# Nanobody variants against nucleoid-associated protein FD146_2238

The target is FD146_2238, a nucleoid-associated protein from Chloroflexota. The binding site combines a helical surface of acidic and nonpolar residues with a nearby strand and glycine-rich loop.

Target sequence: MAKGFNRPAGGGQGGMMQQLQRLQQQMAEGQEKLAQETVTATAGGGAVKVTMTGDQKCQSVTIDPALLKDADAEMLQDLVLAAVNLALDQSRELQEKVMGPLAGGLPF

Starting nanobody (VHH): EVQLVESGGGLVQPGGSLTLSCAASGFTFSDYDMAWYRQAPGKKRELVAFISPDGRARYMKSVKGRFTISRDNAKNSVYLQMNSLRAEDTAVYYCAAENFLTGQKYWGQGTLVTVSS

A model of the two together, with the target as the first chain:
């Protein structure tokens, strides 16, 4: 039999299809995990908190009422910007933690 | 070892002035926002002012126009000039550092400011 091309279709081709399907399932499970797991970033000593999923959907913003009472717009904008950027970075780190092994585990 | 060491606190009359200093070591100062917080008796710690590595300063309304935050990146130091002090400014003042990329935060031990006639 010629190598690689004339292998029995069921043995070689079926095994590769099963590996691809398993990888697809693991990637789908990883994406579902990213949609459910969260990170929380803060700025201003906790005065602003942002909670974000691993797929970068913002779930909540919490602002200390004392900040709202006493901060001007520029202060609030800078703290929110800092918290959002930190949450995005932490979300990317979570994505690398969850999806990194799958990217490195491709069978071929 | 990370250290933030505040100094310059004390007793002052209403309408008076103080300058707080904070000397930092053990981390890359230019990677951090620097801030002053204060805690009055029976209250939670609250932000007073912060300053970015490039010198952009922000103030809470209660101190804006009276307090000035500054930093000297060559000396790894941050300052709070407090003018027109009021009794409600009485608190322990804390220097803080927060890495704007990682969120790492360090705190000083605090310096007491008492404004009393």
């Amino acid at each position: 039999m010629a190598k690689g091309f004339n292998r029995p279709a069921g043995g070689g081709q079926g095994g590769m299809m099963q590996q691809l399907q398993r990888l697809q399932q693991q990637m789908a499970e990883g994406q579902e995990k990213l949609a459910q797991e969260t990170v929380t970033a803060t700025a201003g000593g906790g005065a602003v908190k942002v909670t974000m999923t691993g797929d970068q959907k913002c779930q909540s913003v919490t602002i200390d009422p004392a900040l709202l009472k006493d901060a001007d717009a520029e202060m609030l904008q800078d703290l929110v910007l800092a918290a959002v950027n930190l949450a995005l970075d932490q979300s990317r780190e979570l994505q690398e933690k969850v999806m990194g092994p799958l990217a490195g585990g491709l069978p071929f | 070892e990370v250290q933030l060491v505040e100094s310059g606190g004390g007793l002052v009359q209403p309408g008076g002035s103080l300058t707080l200093s904070c000397a930092a070591s053990g981390f890359t100062f230019s990677d951090y926002d620097m801030a002053w917080y204060r805690q009055a008796p029976g209250k939670k710690r609250e932000l007073v002012a912060f300053i970015s590595p490039d010198g952009r300063a922000r103030y809470m309304k209660s101190v804006k126009g009276r307090f000035t935050i500054s930093r000297d990146n060559a000396k790894n130091s941050v300052y709070l000039q407090m003018n027109s002090l009021r009794a409600e400014d009485t608190a322990v003042y804390y220097c803080a550092a927060e890495n704007f990329l990682t969120g790492q935060k360090y705190w000083g031990q605090g310096t007491l400011v008492t404004v009393s006639s």

All structures and effects on binding here are computed from a model's assessment of the interface, not measured. Numbering runs sequentially along each chain, with no antibody scheme. Every swap is in the binder and is made on the current lead, the best design so far.

## CDR2 and the acidic helix

What does R58→H do?

Result: The predicted effect is strongly negative. Binder R58 lies against target E74 and M75 and forms a salt bridge with D78; with histidine, no reliable pose emerges. Histidine is shorter and mostly uncharged, so it probably cannot sustain that pairing.

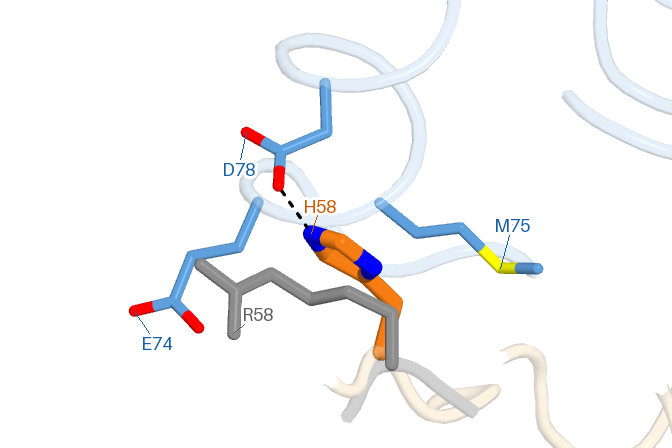
R58→H beside target E74, M75 and D78, with the old side chain gray, the new one orange and target residues blue. Here and below, any dashes link polar atoms that lie close in one sampled model; some don't hold up in repeat predictions, and the text doesn't count them.

How does F50→Y + K105→E fare?

Result: The predicted effect is positive, and this variant becomes the current lead. Y50 keeps the ring's packing against target M75 and D78 and adds a hydrogen bond to D78. Position 105, in CDR3, stays peripheral, while binder K61 loses a hydrogen bond to target D70. The new hydroxyl plausibly helps, but neither swap is tested alone.

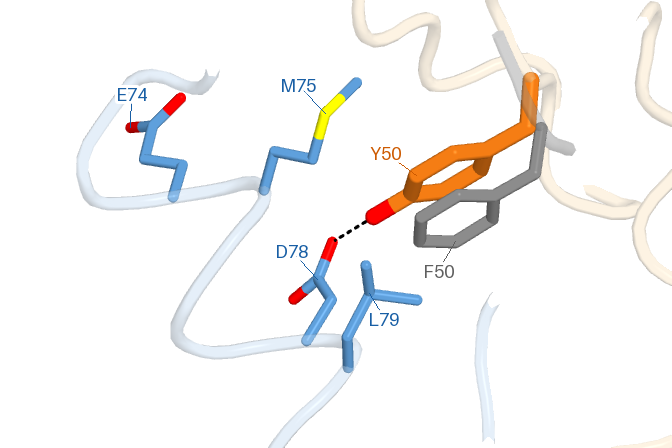
F50→Y beside target E74, M75, D78 and L79.

What about R58→Y + F100→Y?

Result: This pair has a strongly negative predicted effect. In the current lead, R58 pairs with target E74 and D78, while F100 in CDR3 rests on target A43 and A82. The variant cannot be placed confidently, perhaps because tyrosine lacks arginine's charge.

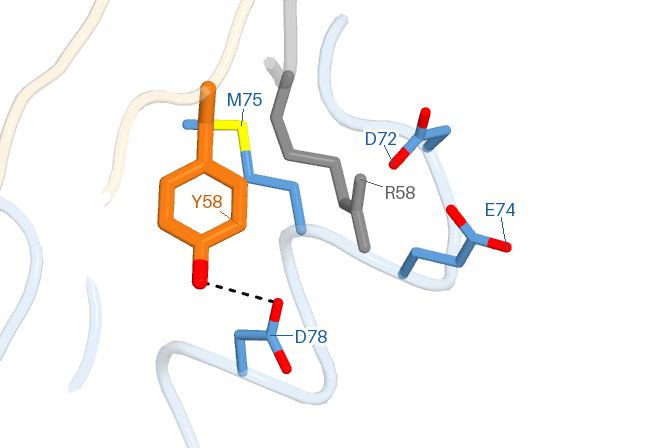
R58→Y near target D72, E74, M75 and D78.

What follows from Y59→F + E98→L + F100→I?

Result: The computed effect is negative. Binder position 59 still only grazes target M75, but the pose shifts: L98 meets target A82, and I100 trades the ring's contacts for target D78, L81 and N85. Binder Y37 loses its hold on target G45, and R58 its salt bridge to target D78. Binder D33 also approaches that acid, which may add repulsion.

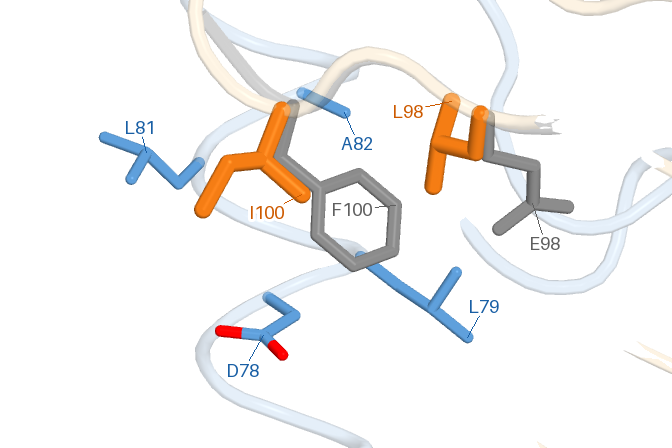
F100→I + E98→L near target D78, L81 and A82, with the old binder overlaid on the new pose.

How does R58→L + Y59→R + G103→A compare?

Result: Its predicted effect is strongly negative. No dependable pose is found. Leucine cannot form R58's salt bridges with target E74 and D78, and an arginine next door apparently cannot substitute. Binder Y59 and G103 have little target contact to lose.

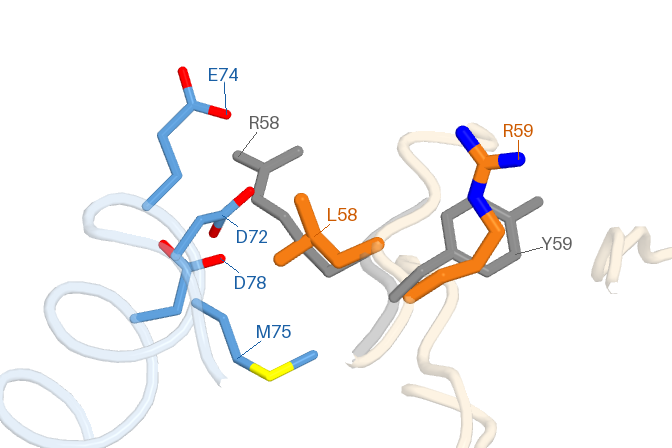
R58→L + Y59→R laid onto the earlier design's pose, near target E74, M75 and D78.

What happens with Y50→H + R58→H + T102→L?

Result: A large negative effect is predicted. The current lead engages target M75 and D78 through Y50 and R58, with T102 just brushing target L86; the variant has no trustworthy placement. R58→H, already harmful alone, may be explanation enough.

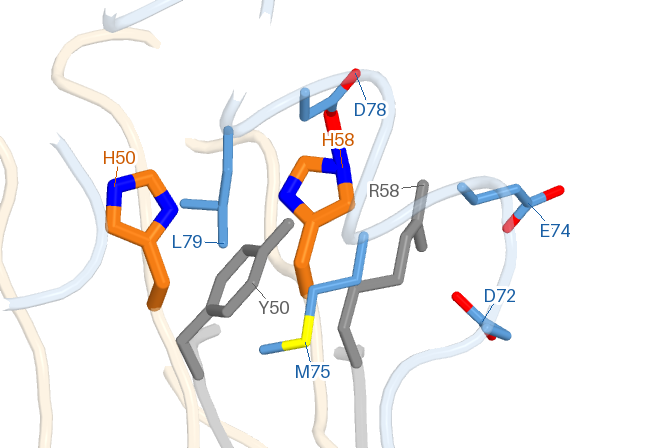
R58→H + Y50→H near target E74, M75, D78 and L79.

And Y50→M + R58→D + E98→Y?

Result: The modelled effect is strongly negative. The pose is too uncertain to read new contacts. Methionine lacks Y50's hydroxyl, and D58 would likely repel target E74 and D78, the arginine's partners. The contribution of E98→Y is unknown.

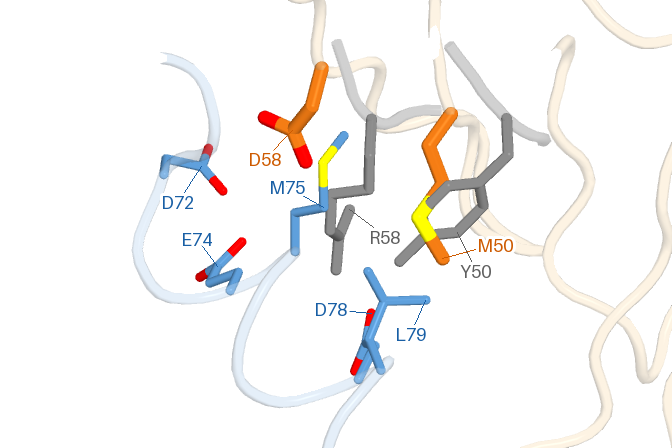
R58→D + Y50→M near target E74, M75, D78 and L79.

## CDR3, the glycine-rich loop and the neighbouring helix

What does F100→Y do alone?

Result: The predicted effect is positive, and Y100 joins the current lead. The ring still rests on target A43 and A82, and now hydrogen-bonds to the backbone of target G44. Glycine leaves its backbone accessible, which probably suits the added hydroxyl. This also points to R58→Y as the liability in the earlier pair.

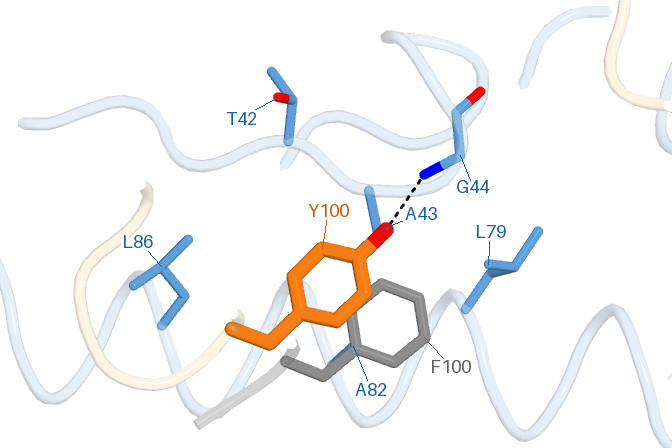
F100→Y beside target A43, G44 and A82.

How does R58→S + Y59→R + Y100→W fare?

Result: The computed effect is strongly negative. No convincing complex emerges. Serine cannot reproduce R58's salt bridge to target D78, and tryptophan lacks the hydroxyl that Y100 offers target G44. With R58 also gone, tryptophan cannot be judged separately.

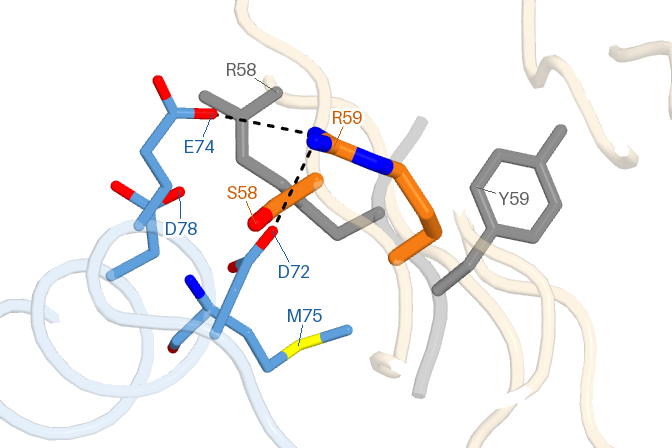
R58→S + Y59→R near target E74, M75 and D78.

What about E105→M?

Result: The predicted effect is about neutral, so E105 stays. Glutamate skims target T42, whereas methionine packs against target G45, and binder E98 gains contacts with target A43 and G44. These additions bring no clear advantage.

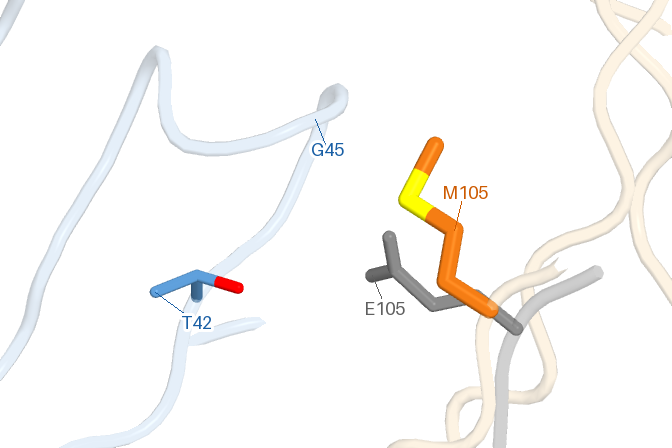
E105→M beside target T42 and G45.

What follows from E98→D + L101→S?

Result: A strongly negative effect is predicted. E98 hydrogen-bonds to the backbone of target G45; the shorter D98 bonds along target T42 to G46 in a shifted pose. Binder position 101 stays marginal. Binder Y37 loses its hydrogen bond to target G45, and Y50 loses its packing on target M75 and its bond to D78. Gripping the loop may pull the binder out of position elsewhere.

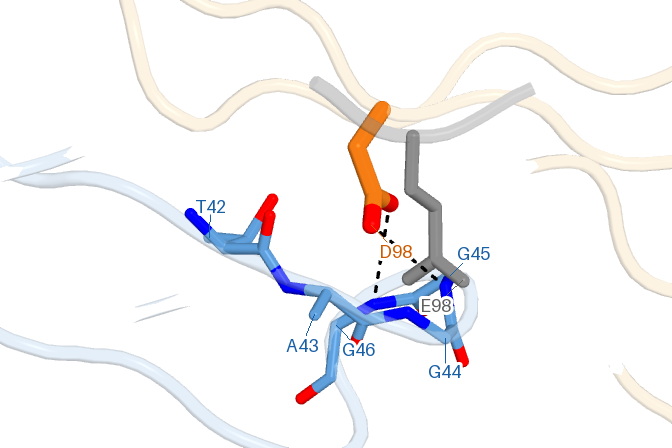
E98→D along target T42 to G46, with the old binder overlaid on the new pose.

What does Y100→I do?

Result: The predicted effect is large and negative. Tyrosine's contacts with target A43, G44 and A82 disappear, and isoleucine finds no lasting replacement. Binder E98 also loses its bond to target G45. A short, branched side chain seems unable to span this gap as the ring does.

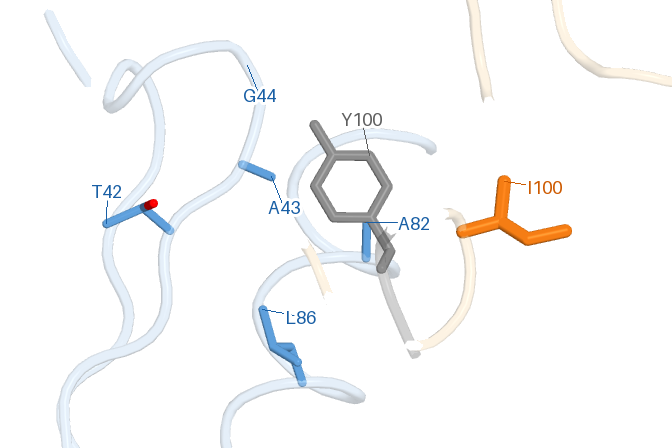
Y100→I near target A43, G44 and A82.

How does Y100→E + L101→R + E105→Q compare?

Result: Its modelled effect is negative. E100 merely brushes target A82 and L86, giving up the ring's packing and hydrogen bond, while binder positions 101 and 105 remain peripheral. Binder Y50 loses its packing on target L79, and E98 its bond to target G45. The missing ring is a likely cause, though it is not isolated here.

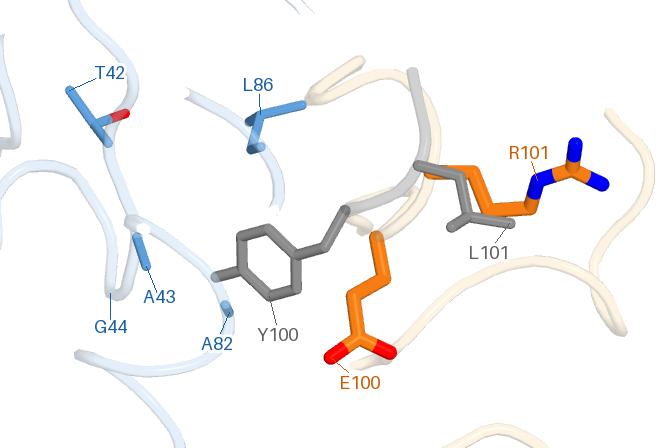
Y100→E + L101→R near target A43, G44, A82 and L86.

## Across the CDR loops

What happens with R56→T + R58→P + E98→I?

Result: The predicted effect is strongly negative. The swaps remove the arginines that pair with target D78 and the glutamate that bonds to target G45, and no reliable pose remains. Proline may also distort the binder's backbone.

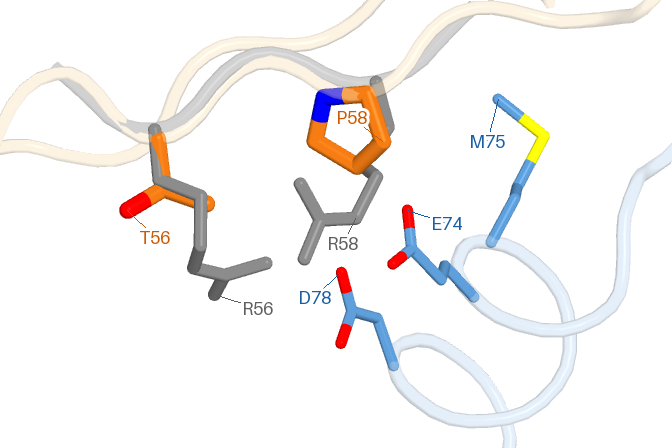
R58→P + R56→T laid onto the earlier design's pose, near target E74, M75 and D78.

And R58→T + G103→R?

Result: A large negative effect is computed. The binder cannot be placed with confidence. Threonine lacks the reach and charge that R58 brings to target D78, and an arginine at binder position 103, previously just grazing target L86, does not compensate.

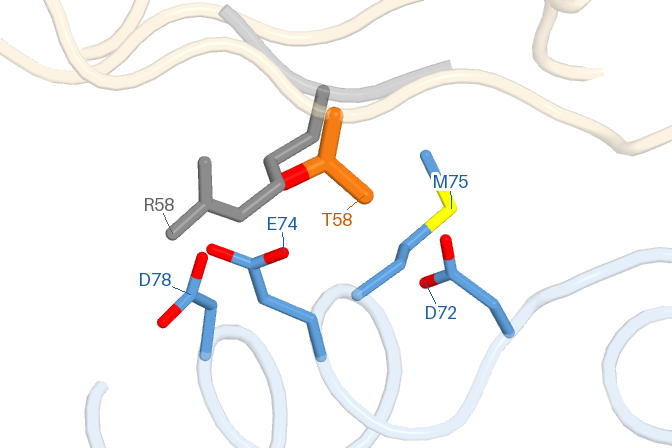
R58→T near target D72, E74, M75 and D78.

How does E98→T + Y100→L fare?

Result: Its predicted effect is strongly negative. T98 extends glutamate's backbone bonding from target G45 to G46 and packs against T42. L100 meets target L86 and the backbone of T42, abandoning tyrosine's place by A43, G44 and A82. The new contacts apparently do not make up for that loss.

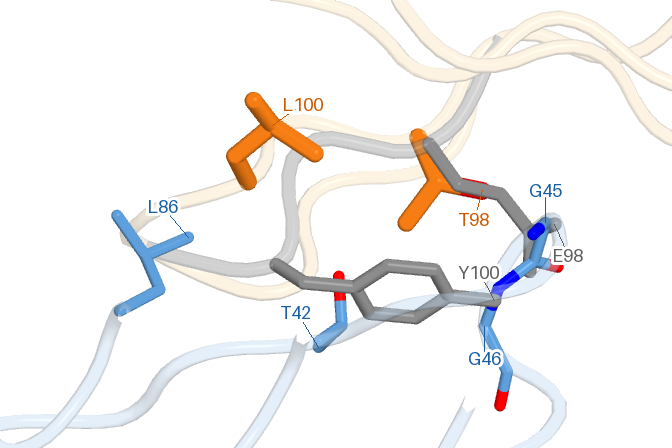
Y100→L + E98→T near target T42, G45, G46 and L86, with the old binder overlaid on the new pose.

What about T28→I + D31→L + E98→D?

Result: The modelled effect is strongly negative. Binder positions 28 and 31, in CDR1, make no sustained contact before or after. D98 again bonds along the target's glycine-rich loop as the pose shifts, and binder Y37, K44 and K61 lose interactions with target G45, D64 and D72, respectively. The recurring shift suggests E98→D is responsible.

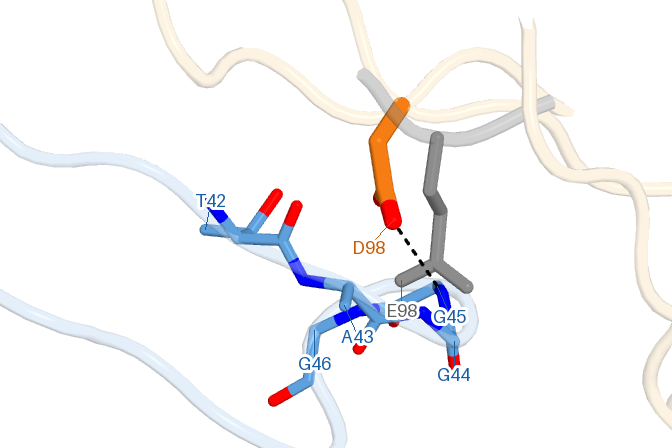
E98→D beside target T42 to G46, with the old binder overlaid on the new pose.

What follows from Y50→R + L101→N + Q104→E?

Result: The predicted effect is positive, and all three swaps enter the current lead. R50 keeps tyrosine's packing on target M75 and L79 but not its hydrogen bond to D78, and forms no salt bridge. N101, like leucine, skims target L86 and D89, while binder position 104 still has no steady partner. Binder E98 loses its bond to target G45. The contacts do not explain the gain, and no single swap can be credited.

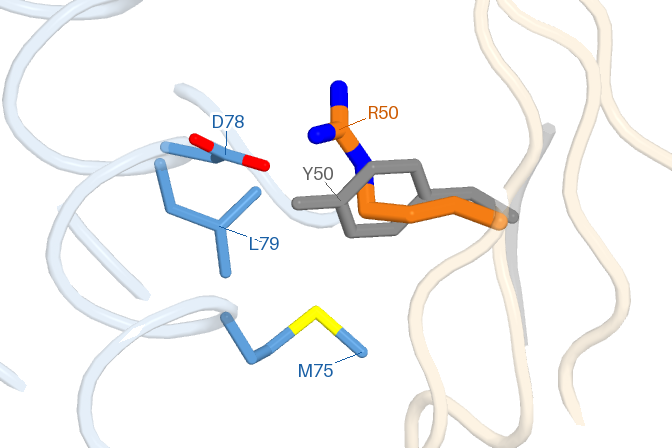
Y50→R beside target M75, D78 and L79.

What does T102→I do?

Result: The computed effect is roughly neutral, and T102 stays. Threonine only grazes target L86 and isoleucine makes no consistent contact, so little seems to be at stake here.

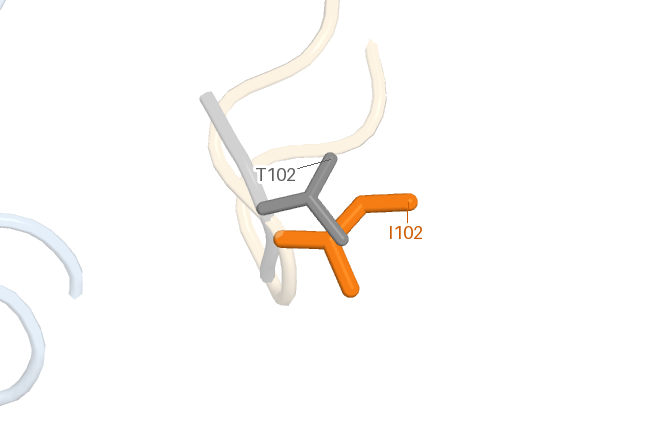
T102→I, with no target residue close enough to draw.

## The whole interface

The best design differs from the start by F50→R + F100→Y + L101→N + Q104→E + K105→E. Together, these swaps have a strongly positive predicted effect, and the interface is modelled with moderate confidence.

Final sequence: EVQLVESGGGLVQPGGSLTLSCAASGFTFSDYDMAWYRQAPGKKRELVARISPDGRARYMKSVKGRFTISRDNAKNSVYLQMNSLRAEDTAVYYCAAENYNTGEEYWGQGTLVTVSS

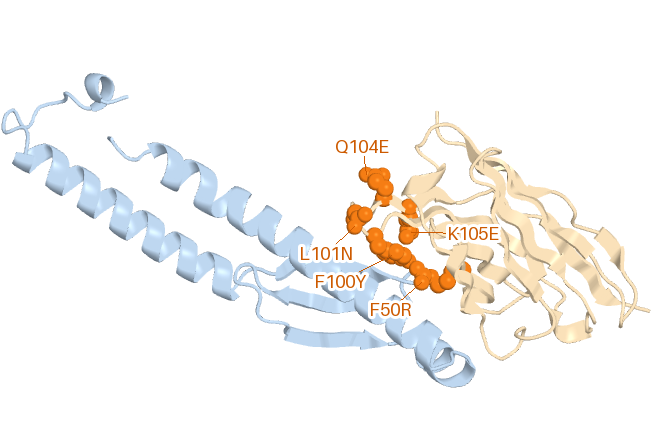
The final complex, with the target pale blue, the binder pale orange and side chains that differ from the start as orange spheres.

The predictions favor long, positively charged side chains facing the acidic helix. Binder R58 pairs with target E74 and D78 while lying against M75, and binder R56 also pairs with target D78. At binder position 50, tyrosine and arginine both appear in improved variants, suggesting that packing on target M75 and L79 is the shared need. At position 100, tyrosine is favored, with its ring on target A43 and A82 and a hydrogen bond to the backbone of G44.

The framework supplies much of the remaining modelled interface, though no swap tests it. Binder Y37 meets target G44 and G45, and binder L47 and M60 cover target M75. Binder K61 and S62 hydrogen-bond to target D70, while binder K44 and K64 pair with target D64 and D72, respectively.

The predictions argue against replacing R58, since every such variant loses a reliable pose, and against nonaromatic side chains at position 100. They also favor keeping E98, although it is never swapped alone: extra contacts with the glycine-rich loop are not expected to help if they displace the rest of the binder.